# Antibody Replacements at the Surface of a DUF2288 Protein

The target is a DUF2288 domain-containing protein from Cyanobacteriota.

Target sequence: MSDFKAQLKEQLAEVDWKDLIPHAQRDALIIVHPQLDLIEVGCAIALDDTFLVQNWISEQLIKKPSSEELSNWNEEPEIKFKTLIVQPFVIASVIPSI

Starting antibody Fv, numbered sequentially along each chain: VH: QVQLQESGPGLVKPSETLSLTCTVSGFPVGFRFWHWVRQAPGKGLEWLGVIQPSGTTNYNTPFTSRLTISVDTSKNQFSLKLSSVTAADTAVYYCARNESLALDHWGQGTLVTVSS VL: EIVLTQSPDFQSVTPKEKVTITCRASQSVDKYLHWYQQKPDQSPKLLIKHATTLESGIPSRFSGSGSGTDFTLTINSLEAEDAATYYCQQTYYYPTTFGQGTKLEIK

A model of the two together, with the target as the first chain:
């Protein structure tokens, strides 16, 4: 557990929206609400913790990007995301501007 | 139908620990996020903290050293402990359920007075 | 921490008038902004979630609009029972925060 968590932490990256577009196009991008810890979410998905993942889905804390979000992000050149790869998915959350 | 009810002592002495329990009816406490919010007399709403089904907690910055939120699934309750209280902690304390990121059910509130 | 600033702090209004309350966030909270009504000696009551979605059982005279940093709660044709304090809340980042409140009174 702690070793796997450390591996995910090393993969954590800050990217622009343009870097996430290919993953959205292949329907593999998951948006994580900023109130969740991206590493915790990555661990739960990778370890198939269906209780936590279903709870977050039912609360809309993790989801596929909406059409409105995709449109808005295409027009925000300075928006940044933190991201992890959790095969076959990429998970990402918006980083606050301040 | 979901109902929340706060319980605990209404009077607490300075420097002691304020302890409250929220009893949840009609919904399992192990599902959803559960919050504590308070309101000093004549003042606005102040968020204290939250507990998730995972057991993860997040506390408002001024309370990180004094606040503990916990859940007891066997009693379908969650609780608040606020240590080292002063008169500034006198408030009505509310428990609330997080549904789709909004607080859709609130308890009726309980007044806690901190006084010698 | 995201600061929510409501305007006005206080407003005295005549029944049947349209009332507009604003909430400005210090940084974008997307659509994760909610509105609550609190009558004297009562718990807060959810009115609007996600900026625009009316909660079940809330009268249609209430509506919400906005996204990002600027949000508005509108009461079309105020009724006497709408005298209360109104709060906005953001749930995009921790700590989640409330606006300072807007008190509406009936003239």
């Amino acid at each position: 557990m702690s070793d796997f968590k450390a591996q995910l932490k090393e993969q954590l990256a800050e990217v622009d929206w343009k870097d996430l577009i290919p993953h959205a196009q292949r329907d593999a991008l998951i948006i994580v609400h900023p109130q969740l810890d991206l590493i915790e979410v990555g661990c739960a998905i990778a370890l198939d913790d269906t209780f936590l993942v279903q709870n977050w889905i039912s609360e809309q804390l993790i989801k596929k990007p909406s059409s409105e979000e995709l449109s808005n992000w295409n027009e925000e050149p300075e928006i940044k995301f933190k991201t992890l790869i959790v095969q076959p998915f990429v998970i990402a959350s918006v980083i606050p501007s301040i | 139908q979901v109902q929340l009810q706060e319980s605990g002592p209404g009077l607490v002495k300075p420097s002691e620990t304020l302890s409250l329990t929220c009893t949840v009816s009609g919904f399992p406490v192990g599902f959803r996020f559960w919050h504590w919010v308070r309101q000093a007399p004549g003042k606005g709403l102040e968020w204290l903290g939250v507990i998730q089904p995972s057991g993860t907690t997040n506390y408002n910055t001024p309370f990180t050293s004094r606040l503990t939120i916990s859940v007891d699934t066997s009693k379908n309750q969650f609780s608040l402990k606020l240590s080292s209280v002063t008169a500034a902690d006198t408030a009505v304390y509310y428990c609330a359920r997080n549904e789709s990121l909004a607080l859709d059910h609130w308890g009726q509130g309980t007044l806690v007075t901190v006084s010698s | 921490e995201i600061v929510l600033t409501q305007s006005p702090d206080f407003q005295s209004v005549t029944p049947k008038e349209k009332v507009t309350i604003t909430c400005r966030a210090s940084q974008s909270v997307d659509k994760y902004l909610h509105w609550y009504q609190q009558k004297p000696d009562q718990s807060p009551k959810l009115l609007i979630k996600h900026a625009t979605t009316l909660e079940s059982g809330i009268p249609s005279r209430f509506s919400g609009s906005g996204s990002g940093t600027d949000f508005t709660l509108t009461i079309n044709s105020l009724e006497a029972e709408d005298a209360a304090t109104y709060y906005c809340q953001q749930t995009y980042y921790y700590p989640t925060t409330f606006g300072q409140g807007t008190k509406l009174e009936i003239k």

All structures and effects described here are model predictions, and none has been tested in the lab.

## Heavy R32N

Heavy R32N, in CDR-H1, is expected to hurt relative to the starting design. The arginine forms a salt bridge with target E59 and a hydrogen bond to target S58. Asparagine makes hydrogen bonds to target E59 and, through its backbone, target N55, but these probably cannot make up for the lost charge pair. The start remains the running best.

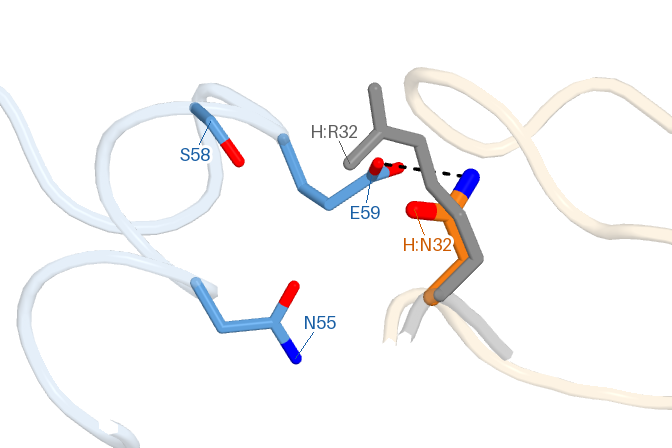
Heavy R32N beside target N55, S58 and E59, with the old side chain in gray, the new one in orange and target residues in blue. Only one of the repeated predictions is pictured each time, with dashes for its possible hydrogen bonds; some don't hold up in repeat predictions, and the text doesn't count them.

## Light Y93F

Light Y93F comes out far ahead in the prediction and becomes the running best. In CDR-L3, the tyrosine rests against target P34 and P96. Phenylalanine keeps both contacts and adds target V94 and I95, although a backbone hydrogen bond to target Q35 disappears. Without its hydroxyl, the ring seems to settle more fully into this nonpolar patch.

The heavy chain adjusts too. Heavy F31 and Q52 gain hydrogen bonds and heavy F33 reaches target L36, while contacts from heavy R32 to target S58 and from heavy P53 to target F51 fade.

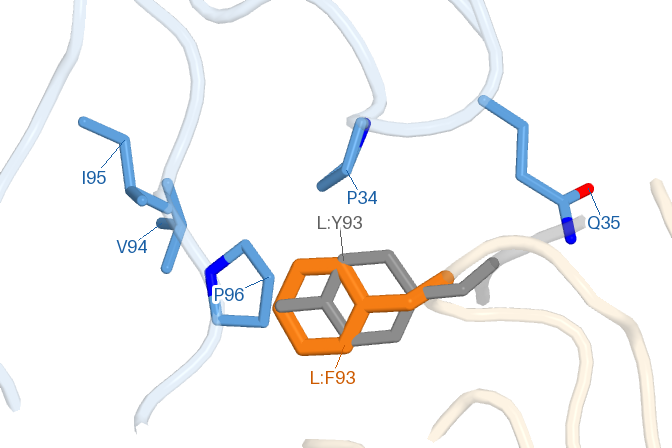
Light Y93F with target P34, Q35, V94, I95 and P96.

## Light F93L

Leucine at the same position, light F93L, is expected to reduce affinity. It restores the backbone hydrogen bond to target Q35 but holds only P96 of the target's nonpolar patch, and heavy-chain hydrogen bonds to target N55 and Q35 are lost. The smaller side chain probably cannot cover what the ring does, so phenylalanine stays.

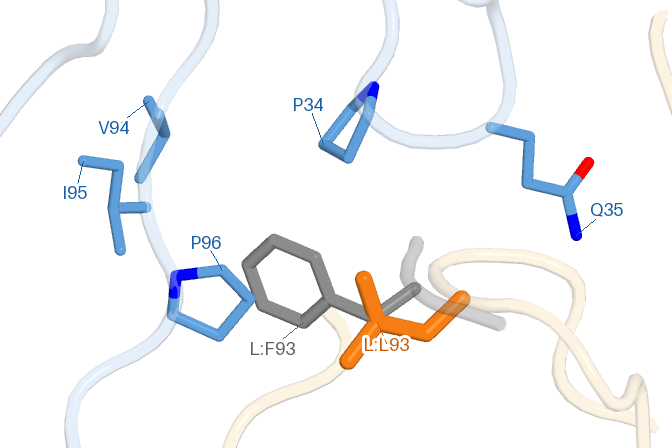
Light F93L near target P34, Q35 and V94 through P96.

## Light Y94N

Light Y94N falls far behind the running best in the prediction. This CDR-L3 tyrosine lies against target Q35, whereas asparagine meets target P34 instead. Heavy-chain hydrogen bonds to target N55 and Q35 again disappear, and light D30 approaches the like-charged target E68. New contacts with target W56 do not compensate, suggesting that the large ring helps seat the wider interface.

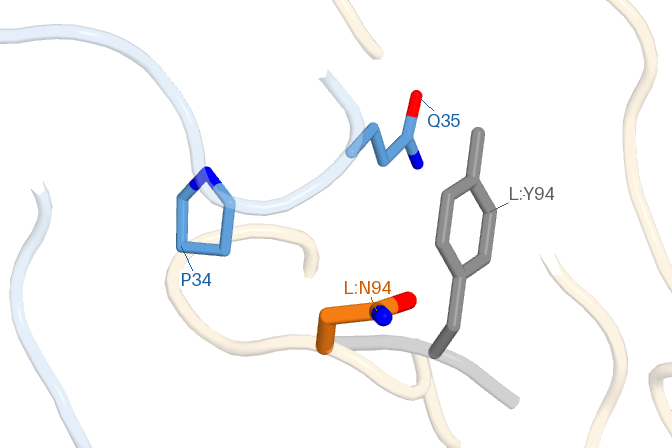
Light Y94N alongside target P34 and Q35.

## Heavy G30A

Heavy G30A makes little predicted difference and is not kept. Glycine and alanine both merely graze target F51 from CDR-H1, so the added methyl group appears to have little to work with.

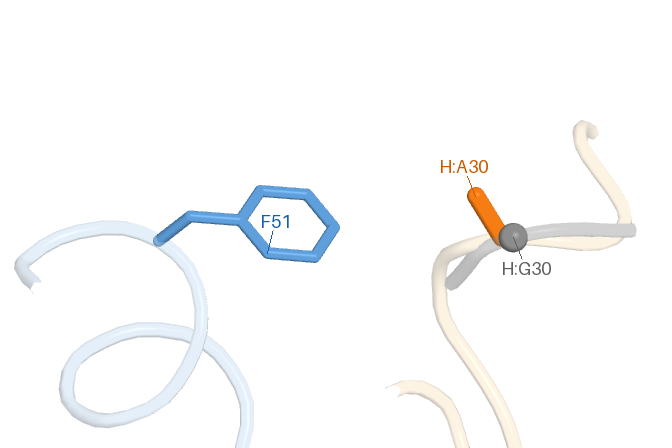
Heavy G30A next to target F51.

## Light F93W

A larger ring, light F93W, is expected to hurt. Tryptophan retains target P34, I95 and P96 and regains the backbone hydrogen bond to target Q35, but it loses target V94. Heavy Q52 and light Q27 also give up hydrogen bonds to the target backbone.

Phenylalanine stays. Unlike tyrosine, leucine and tryptophan, it reaches target V94, which suggests that exact fit matters more here than bulk.

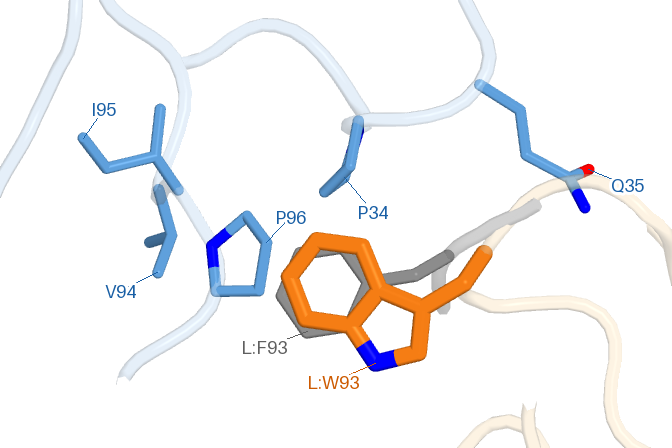
Light F93W among target P34, Q35, V94, I95 and P96.

## Heavy F31W + light Y94I

The pair heavy F31W + light Y94I is expected to reduce affinity sharply, and neither replacement is kept. In CDR-H1, tryptophan touches target F51 and N55 but loses the backbone hydrogen bond to the latter. Isoleucine still contacts target Q35, yet the neighboring light F93 lets go of target I95, and heavy R32 and Q52 lose hydrogen bonds.

Given the result for light Y94N, removing the tyrosine is a plausible cause, though this design cannot separate the two replacements.

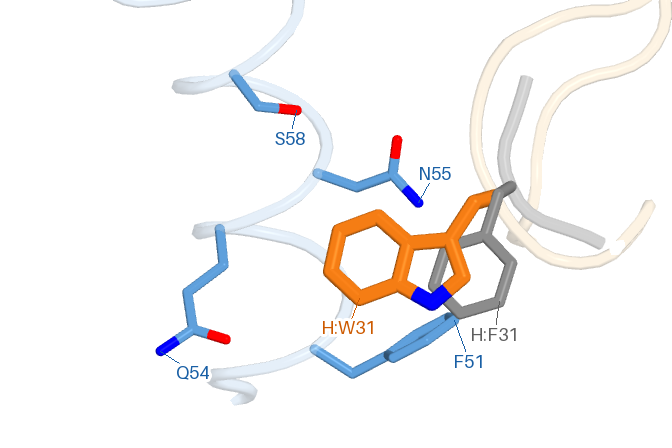
Heavy F31W with target F51, Q54, N55 and S58.

## Heavy F31D + heavy S100Q

Heavy F31D + heavy S100Q is expected to enhance affinity, and both replacements join the running best. Aspartate preserves the contact with target F51 and the backbone hydrogen bond to target N55, so neither seems to require a ring. In CDR-H3, glutamine keeps serine's backbone hydrogen bond to target E59 and also lies along target E59 and Q60.

The longer polar side chain may help by covering more of this polar surface, but the credit belongs to the pair.

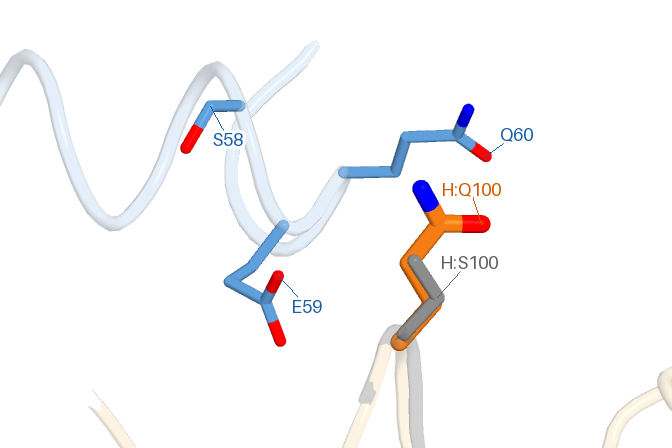
Heavy S100Q beside target S58, E59 and Q60.

## Light T96D

With light T96D, the prediction is about level and the running best is unchanged. Threonine only brushes target Q35 from CDR-L3, while aspartate forms a hydrogen bond to it. Meanwhile, heavy S54 loses contact with target L52. That loss, or the cost of drawing a charged group away from water, may cancel the new bond.

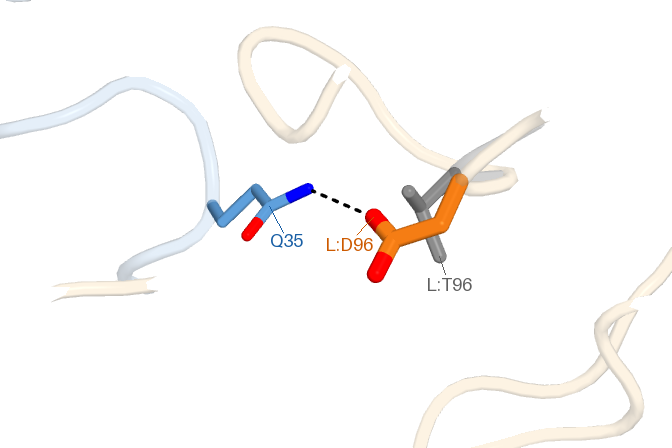
Light T96D next to target Q35.

## Light K31R + light Y94N

Light K31R + light Y94N comes out far behind in the prediction and is dropped. In CDR-L1, arginine turns a glancing contact with target E68 into a salt bridge. Asparagine touches target P34 and Q35, and heavy Q100 gains hydrogen bonds. However, heavy D31 loses target F51, and heavy Q52 loses its bond to target Q35.

Since light Y94N is already very costly alone, the likeliest reading is that the added polar contacts cannot replace the tyrosine.

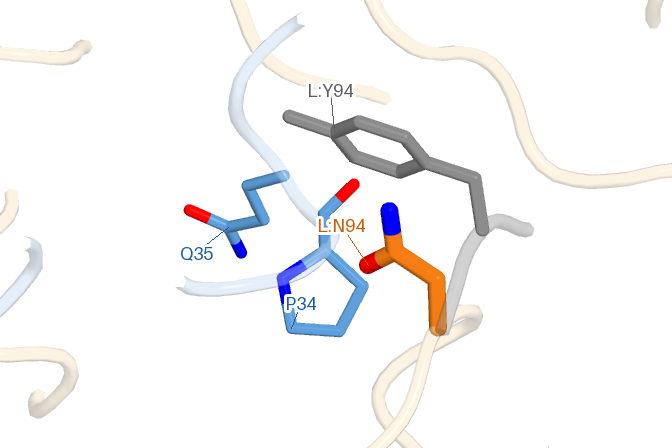
Light Y94N with target P34 and Q35.

## Heavy Q52L + heavy P53V

Heavy Q52L + heavy P53V, both in CDR-H2, is expected to be roughly neutral and is not carried forward. Leucine cannot make glutamine's hydrogen bond to the backbone of target Q35, although light Y94 now supplies one. Valine sits more closely against target F51 and L52 than proline does, while heavy S54 loses target L52. The gains and losses appear to balance.

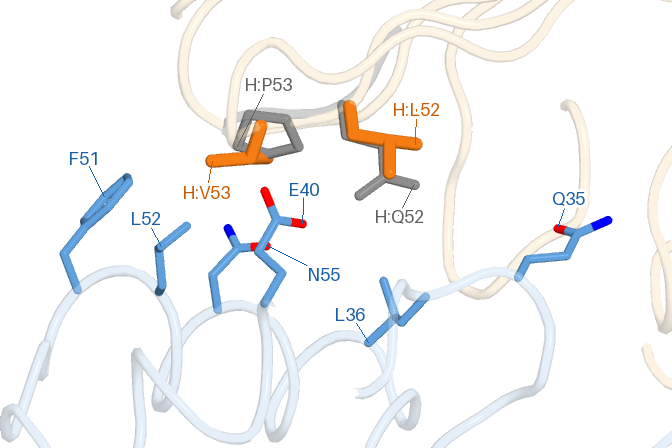
Heavy Q52L + heavy P53V with target Q35, L36, E40, F51, L52 and N55.

## Heavy R32N + heavy T56D

Combining heavy R32N + heavy T56D is expected to hurt badly, so the running best holds. Asparagine gives up the salt bridge to target E59 and the hydrogen bond to target N55. In CDR-H2, aspartate replaces threonine's hydrogen bond to target E40 with a nearby like charge, and heavy S54 loses its own bond to that glutamate.

Both replacements make the antibody more negative opposite acidic residues, which probably explains the large drop.

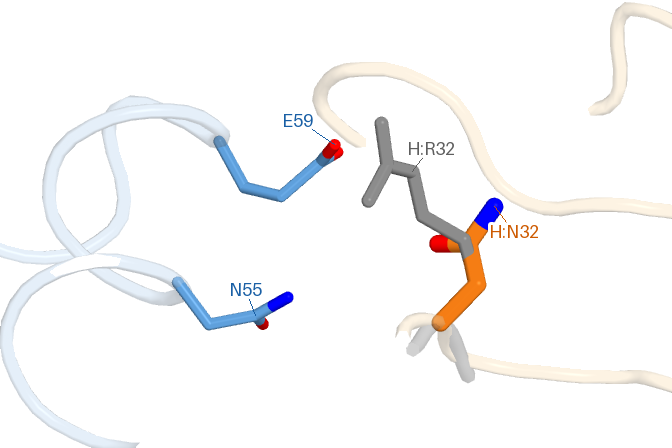
Heavy R32N near target N55 and E59.

## Heavy N98A

Heavy N98A is expected to help and becomes part of the running best. This CDR-H3 position makes only marginal contact with target E59, whether it holds asparagine or alanine. The contacts do not explain the gain.

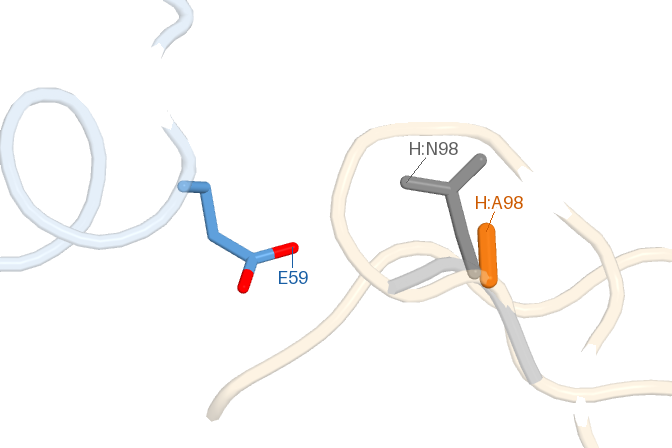
Heavy N98A beside target E59.

## Light T91H + light Y92I

The prediction puts light T91H + light Y92I behind the running best, and this CDR-L3 pair is left out. Histidine keeps the backbone hydrogen bond to target H33 and adds a bond to target Q35. Isoleucine holds target P34 but loses the tyrosine's contact with target H33. The lost ring packing may outweigh the new bond, though neither replacement is tested alone.

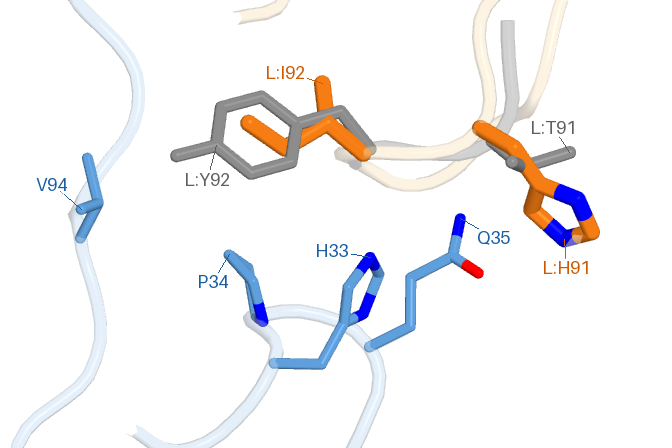
Light T91H + light Y92I with target H33, P34, Q35 and V94.

## Heavy F33L + light Y94I

Heavy F33L + light Y94I is expected to reduce affinity greatly and is not kept. In CDR-H1, leucine retains target L61 but trades the nonpolar target L36 for Q35. Isoleucine touches target P34 as well as Q35. The antibody shifts on the target, with light Y32 leaving target H33 and light D30 nearing the like-charged target E68.

Every design lacking light Y94 fares much worse in the prediction, so the share due to heavy F33L is unclear.

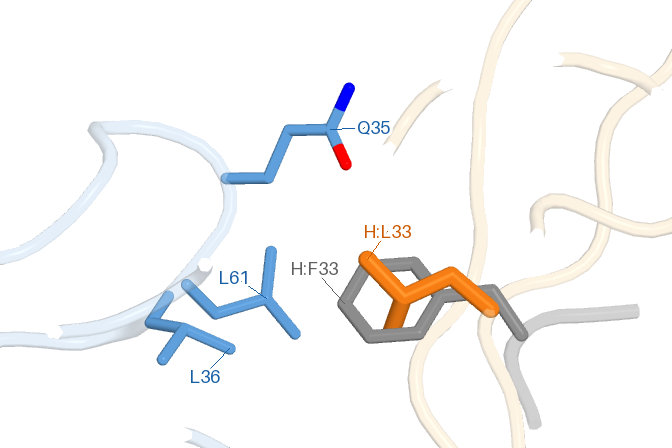
Heavy F33L with target Q35, L36 and L61.

## Light Y93F + heavy F31D + heavy S100Q + heavy N98A

The best design overall carries these four replacements. It comes out far ahead of the start in the prediction, and its interface is modelled with confidence.

Final sequence: VH: QVQLQESGPGLVKPSETLSLTCTVSGFPVGDRFWHWVRQAPGKGLEWLGVIQPSGTTNYNTPFTSRLTISVDTSKNQFSLKLSSVTAADTAVYYCARAEQLALDHWGQGTLVTVSS VL: EIVLTQSPDFQSVTPKEKVTITCRASQSVDKYLHWYQQKPDQSPKLLIKHATTLESGIPSRFSGSGSGTDFTLTINSLEAEDAATYYCQQTYFYPTTFGQGTKLEIK

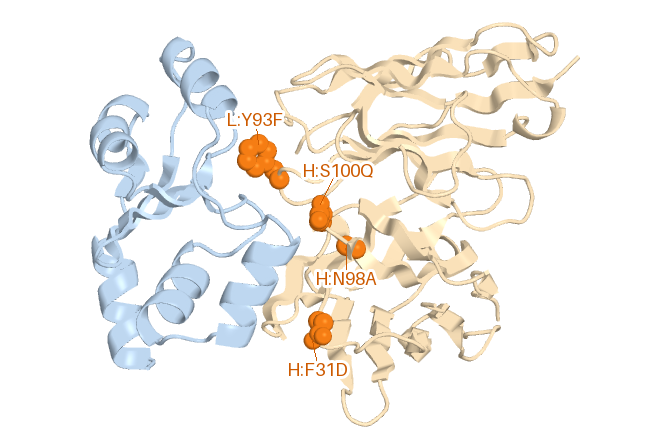
The whole final complex, with the target in pale blue, the antibody in pale orange and side chains that differ from the start as orange spheres.

## What this target wants from a binder

The predictions favor a run of aromatic residues in CDR-L3. At light 93, phenylalanine spans target P34 and V94 through P96 and outranks tyrosine, leucine and tryptophan. At light 94, they favor tyrosine against target Q35, as every design with asparagine or isoleucine there falls far behind. Light Y92 against target H33 and heavy F33 against target L36 and L61 also look worth keeping, though that evidence comes from paired replacements.

Opposite the target's acidic residues, the predictions favor positive or neutral polar side chains. Heavy R32 pairs with target E59, and heavy S54 and T56 form hydrogen bonds to target E40. Heavy D31 and Q100 are favored together, and alanine is preferred to asparagine at heavy 98.

The changes to avoid are removing the CDR-L3 rings, giving up the heavy R32 salt bridge and, probably, placing an acid beside target E40. An extra hydrogen bond or salt bridge does not by itself promise better predicted binding, especially when aromatic packing is lost along the way.